Side-chain swaps in a minibinder against a hookworm SCP protein

The binder covers a patch of helices, neighboring loops and a little strand on the SCP domain-containing protein of Ancylostoma ceylanicum. All structures and binding effects here come from computation, and none has been checked by experiment.

Target sequence: MAALTFTWMVFCVLPHLLSVAAPVRPRHGGENIPDCSLLGEKALGHGTRRHIVKRFARSNLAMRYDCNLEGFAFLELANHSYFKENLDIVTTTFERADADDFDIFGFIHNATSAWSASLNKMKSRTSYGCNYAKSIEGRYRLMCLYIRCWNGC

Starting minibinder, 65 residues: MNLDELEIEKEEVPDGEIYILRYRGVRIRVHKRGDKFTFIFLNSKPPLNIAWQAIQLFEEVLASQ

At the start, the binder's fourth strand runs along the target loop at His80 and Ser81, while its helix sets Leu48 and Trp52 against a largely nonpolar surface around the target's Phe72. Each design is compared with the baseline, meaning the best design so far, and its swaps are carried forward only if it improves on that.

Let's talk about L48R. It is predicted to hurt binding. The binder's Leu48 rests against Leu69, Phe72 and Ile147 of the target, and with arginine there the model finds no reliable placement. A charged group is probably costly among such greasy neighbors.

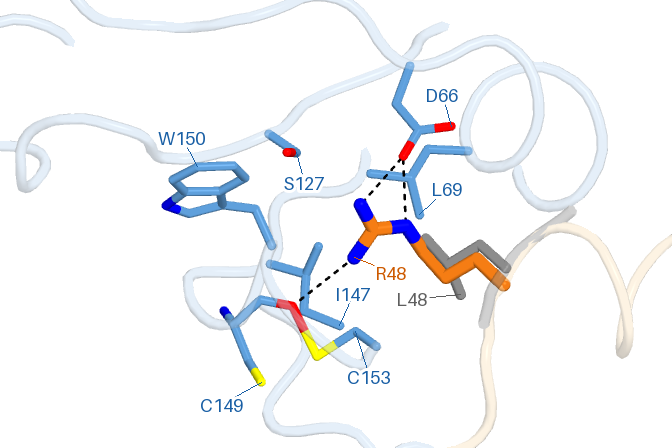
L48R near target Leu69, Ile147 and Trp150, with the old side chain gray, the new one orange and target residues blue. Here and below, any dashes link polar atoms that lie close in one sampled model; the description keeps to bonds found in a majority of the models.

T38V makes predicted binding about the same. Thr38, on the binder's strand, leans on target Ser81, whereas valine only grazes it, and the binder's Trp52 picks up target Asn68. The two side chains are similar in shape, so the hydroxyl seems dispensable.

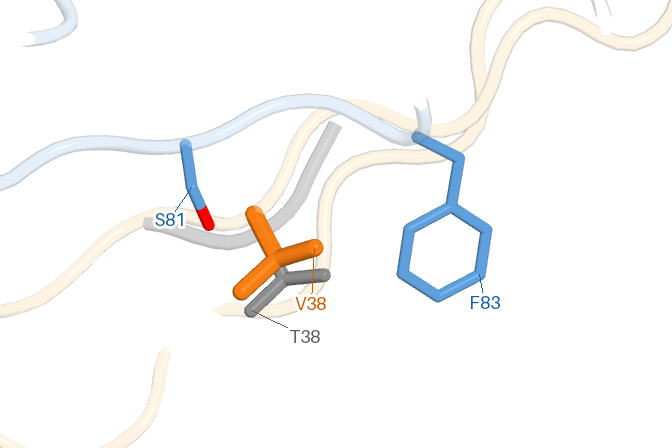
T38V beside target Ser81 and Phe83, with the old binder overlaid on the new pose.

Try Q56A, and binding holds steady, per the model. Gln56 in the binder's helix only brushes target Leu38, and alanine has no consistent partner. There is apparently little to lose here.

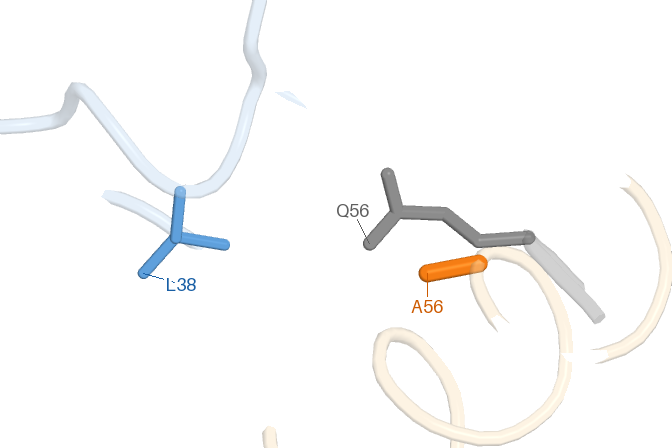
Q56A with target Leu38.

Under N43M, the computed affinity hardly moves. Asparagine and methionine at this binder loop position both just skim target Leu87, so the extra hydrophobic length finds no evident use.

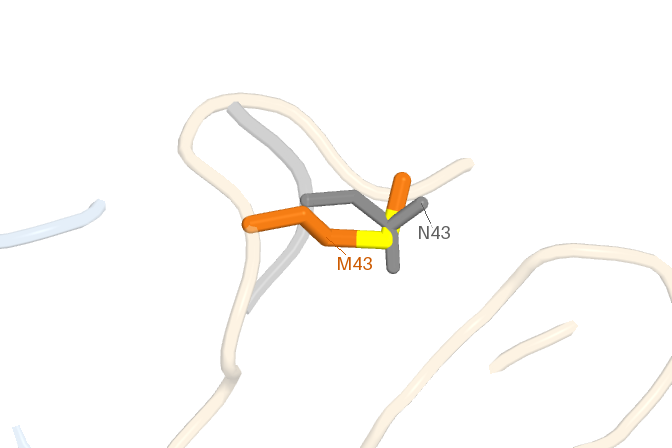
N43M, with no target residue near enough to draw.

For K45I, the predicted result is worse than the baseline. The binder's loop residue Lys45 lies against target Trp150, and the isoleucine version has no dependable pose. Lysine can lay its flexible chain along an aromatic ring while its charge stays in water, which a short, branched residue may be unable to mimic.

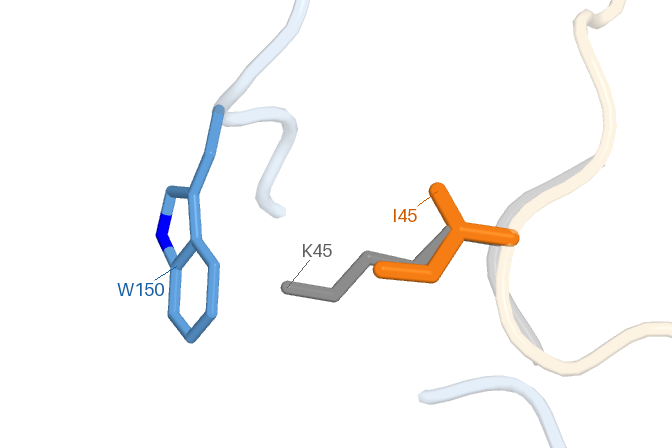
K45I near target Trp150, with the variant overlaid on the earlier design's pose.

The model says T38N leaves the interface about as strong as before. The binder's strand residue trades its contact with target Ser81 for one with Tyr82. Together with the valine result, this suggests some freedom among small side chains.

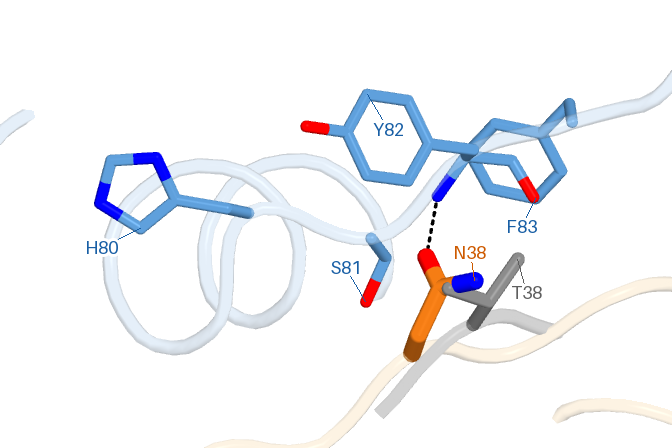
T38N alongside target His80, Ser81, Tyr82 and Phe83.

Now consider K45L, which is expected to hurt binding. Leucine still reaches target Trp150, as the binder's lysine does, so the contacts don't explain the drop. With both aliphatic replacements doing worse, lysine's charge or reach may matter.

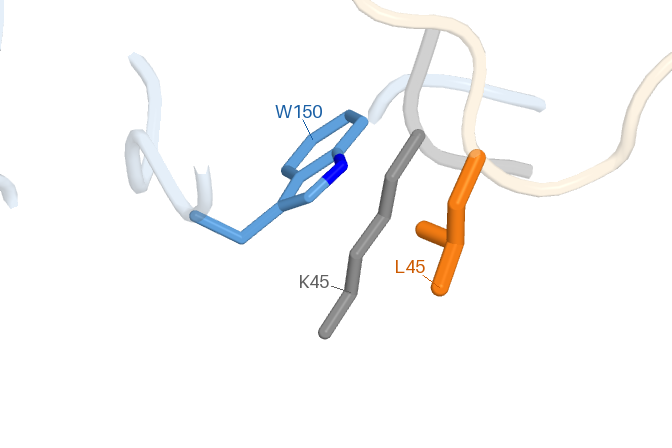
K45L next to target Trp150.

F39Y makes modeled binding stronger. Phe39, on the binder's strand, touches target His80 and forms a backbone hydrogen bond with Ser81. Tyrosine sits against both without that bond, and the binder's Gln56 gains a hydrogen bond to target Lys42. A ring with a polar tip plausibly suits this polar loop. F39Y joins the baseline.

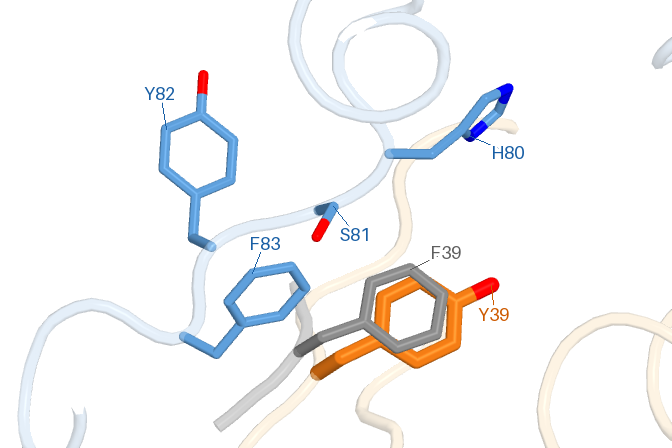
F39Y with target His80, Ser81, Tyr82 and Phe83.

Try I40H, L48K and E59D together, and binding drops sharply, per the model. In the baseline, the binder's Ile40 grazes target Tyr82 and Glu85, Leu48 occupies the nonpolar patch, and Glu59 forms a salt bridge with target Lys42. The variant cannot be placed with confidence. A charge at 48 is a suspect, given L48R, but the three effects cannot be separated.

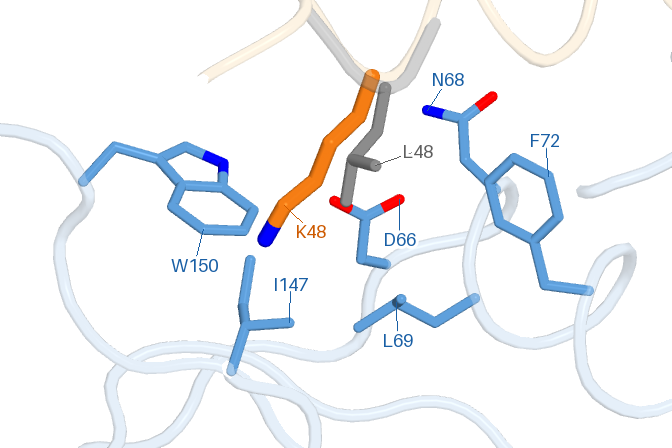
L48K near target Leu69, Phe72 and Ile147, with the variant overlaid on the earlier design's pose.

Under I40K, predicted affinity moves upward. The binder's strand loses isoleucine's faint contacts with target Tyr82 and Glu85, and lysine has no stable partner. Elsewhere, binder Thr38 meets target Tyr82 and binder Leu48 adds target Asn68. A positive charge near Glu85 could be favorable, though no direct contact explains the gain. The baseline now carries F39Y and I40K.

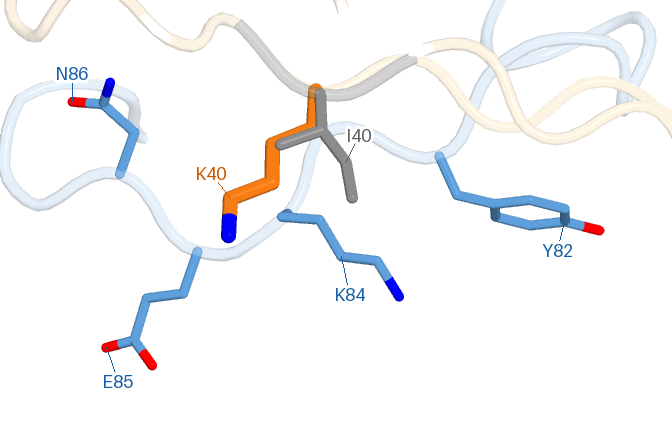
I40K with target Tyr82, Lys84, Glu85 and Asn86.

For L48V, the computed result is worse. Valine in the binder's helix keeps target Leu69 and Phe72 but loses Asn68 and Ile147, and a new backbone hydrogen bond from binder Asn43 to target Asn86 does not make up for it. The site seems to need leucine's reach as well as its nonpolar character.

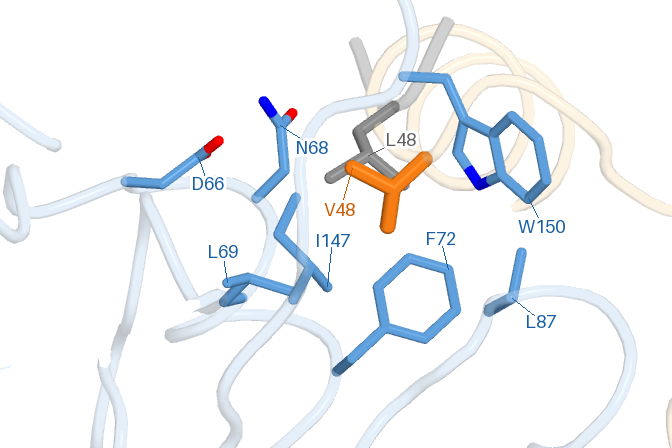
L48V among target Asn68, Leu69, Phe72 and Ile147.

The model says Y39Q weakens the interface. The binder's tyrosine lies against target His80 and Ser81, while glutamine instead touches Tyr82 and bonds to its backbone. Binder Thr38 loses target Tyr82, and binder Ile55 loses target Leu75. Polarity without the ring appears to be insufficient.

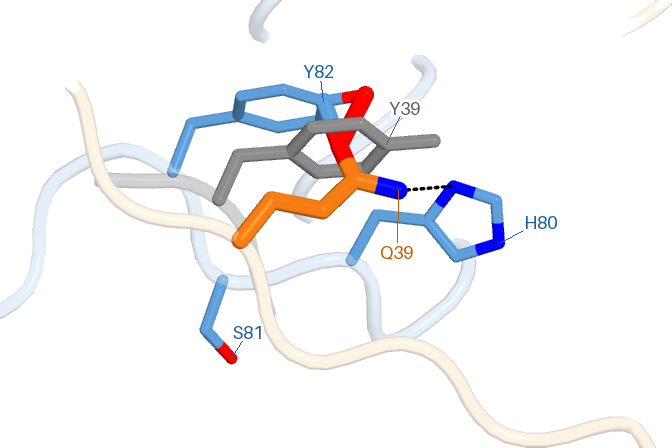
Y39Q beside target His80, Ser81 and Tyr82.

Let's talk about K36E, F37L and E59L in combination. They are predicted to help binding a great deal. On the binder's strand, Lys36 only brushes target Asn79, whereas Glu36 rests on Tyr82. Phe37 touches target His80 and pairs with the Ser81 backbone, whereas Leu37 makes backbone hydrogen bonds with His80 and Tyr82. In the helix, Leu59 gives up the salt bridge to target Lys42 and just skims Leu75 and Asn79.

The neighbors adjust too. Binder Tyr39 gains hydrogen bonds to target Ser81 and the Tyr82 backbone, binder Thr38 moves from target Tyr82 to Glu85, and the helix loses its Leu48 contact with target Phe72 and its Ile55 contact with target Leu75. Better pairing between strand and target loop is a reasonable explanation, but no single swap can take the credit. All three enter the baseline.

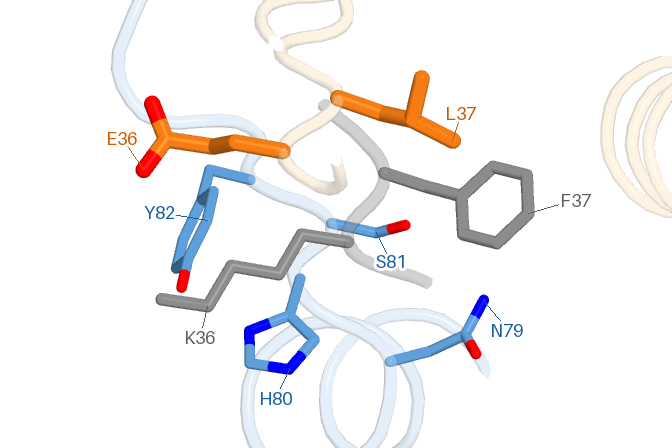
F37L and K36E along target Asn79, His80, Ser81 and Tyr82.

The combination D35L, L37Q and Q56V makes predicted binding much weaker. In the baseline, the binder's loop residue Asp35 grazes target His80, Leu37 pairs with the target backbone, and Gln56 lightly touches target Lys42 and Leu75. No trustworthy pose emerges for the variant. Disturbed strand pairing is possible, but the cause could lie with any of the swaps.

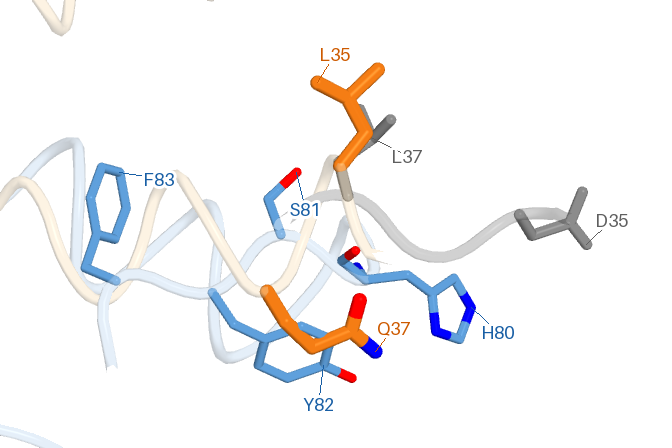
L37Q and D35L near target His80, Ser81 and Tyr82, with the variant overlaid on the earlier design's pose.

Try F41Y, and binding falls steeply, per the model. Phe41, on the binder's strand, nestles among target Phe72, Phe83, Asn86 and Ile89, with a backbone hydrogen bond to Asn86. Tyrosine leaves the model without a convincing pose. The same added hydroxyl that is favored at 39 probably lacks room or a partner in this mostly hydrophobic pocket.

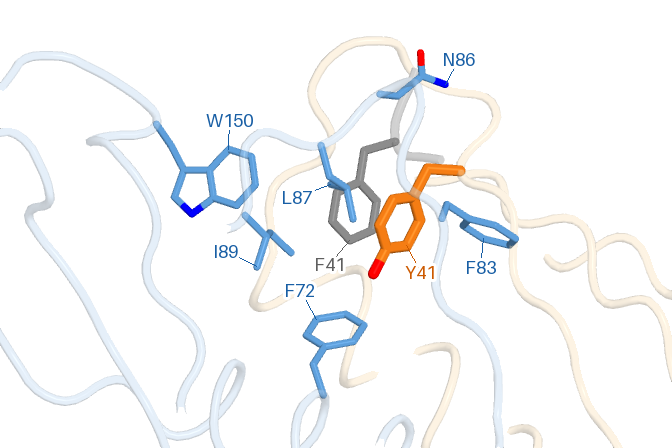
F41Y among target Phe72, Phe83, Asn86 and Ile89.

Under Y39W, expected affinity moves far downward. Tryptophan keeps the binder's contact with target Phe83 and its backbone bonds to Tyr82 and Asn86, but loses tyrosine's hydrogen bond to Ser81. Binder Glu36 also leaves target Tyr82, and Leu37 loses its backbone pairing. New contacts from the binder's helix to target Leu38 and Phe72 don't compensate. The larger ring likely pushes the strand out of position.

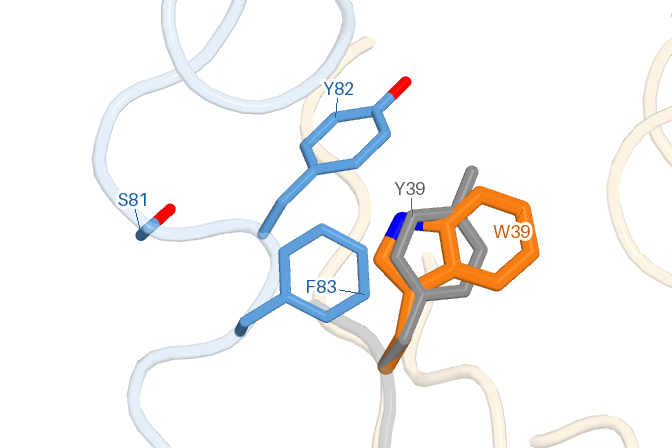
Y39W with target Ser81, Tyr82 and Phe83.

For K40M, the prediction is much worse than the baseline. By now the binder's Lys40 lies against target Glu85, while methionine only brushes Asn86 and the pose shifts. Binder Arg29 loses its salt bridge to Glu85, Glu36 loses target Tyr82, and Leu37 loses its bond to target His80, although nonpolar contacts form with target Phe72, Leu75 and Leu87. Since lysine also beats isoleucine, its charge may help hold the strand beside the acidic Glu85.

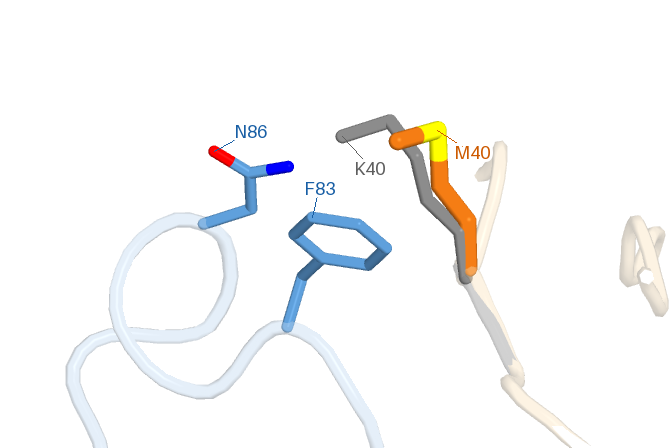
K40M near target Phe83 and Asn86, with the old binder overlaid on the new pose.

The best design overall carries K36E, F37L, F39Y, I40K and E59L. It is predicted to bind far better than the starting design, with a confidently modeled interface.

Final sequence: MNLDELEIEKEEVPDGEIYILRYRGVRIRVHKRGDELTYKFLNSKPPLNIAWQAIQLFLEVLASQ

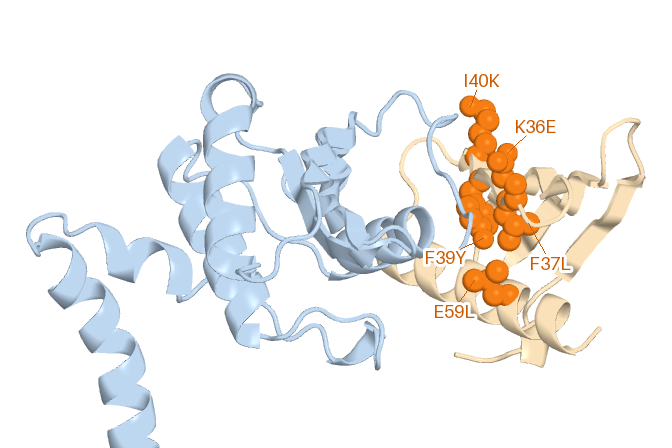
The whole final complex, with the target pale blue, the binder pale orange and side chains that differ from the start as orange spheres.

The predictions favor a binder whose strand pairs with the target loop from His80 to Asn86, using the backbone at binder positions 37, 39 and 41. Tyrosine is preferred at 39, where it can bond to target Ser81, and phenylalanine at 41 for the hydrophobic pocket. Lysine is favored at 40, beside target Glu85, and at 45, which starts out against target Trp150. Glu36, Leu37 and Leu59 are supported only as a set.

On the binder's helix, the models favor leucine at 48 against target Leu69 and Ile147. Trp52 spans the target surface from Leu39 and Lys42 to Phe72 and Leu75, though it is never swapped. Binder positions 38, 43 and 56 tolerate the single swaps tried in the starting design. The changes to avoid, by these predictions, are a positive charge or a shorter side chain at 48, a hydroxyl at 41, glutamine or tryptophan at 39, and nonpolar replacements for the lysines at 40 and 45.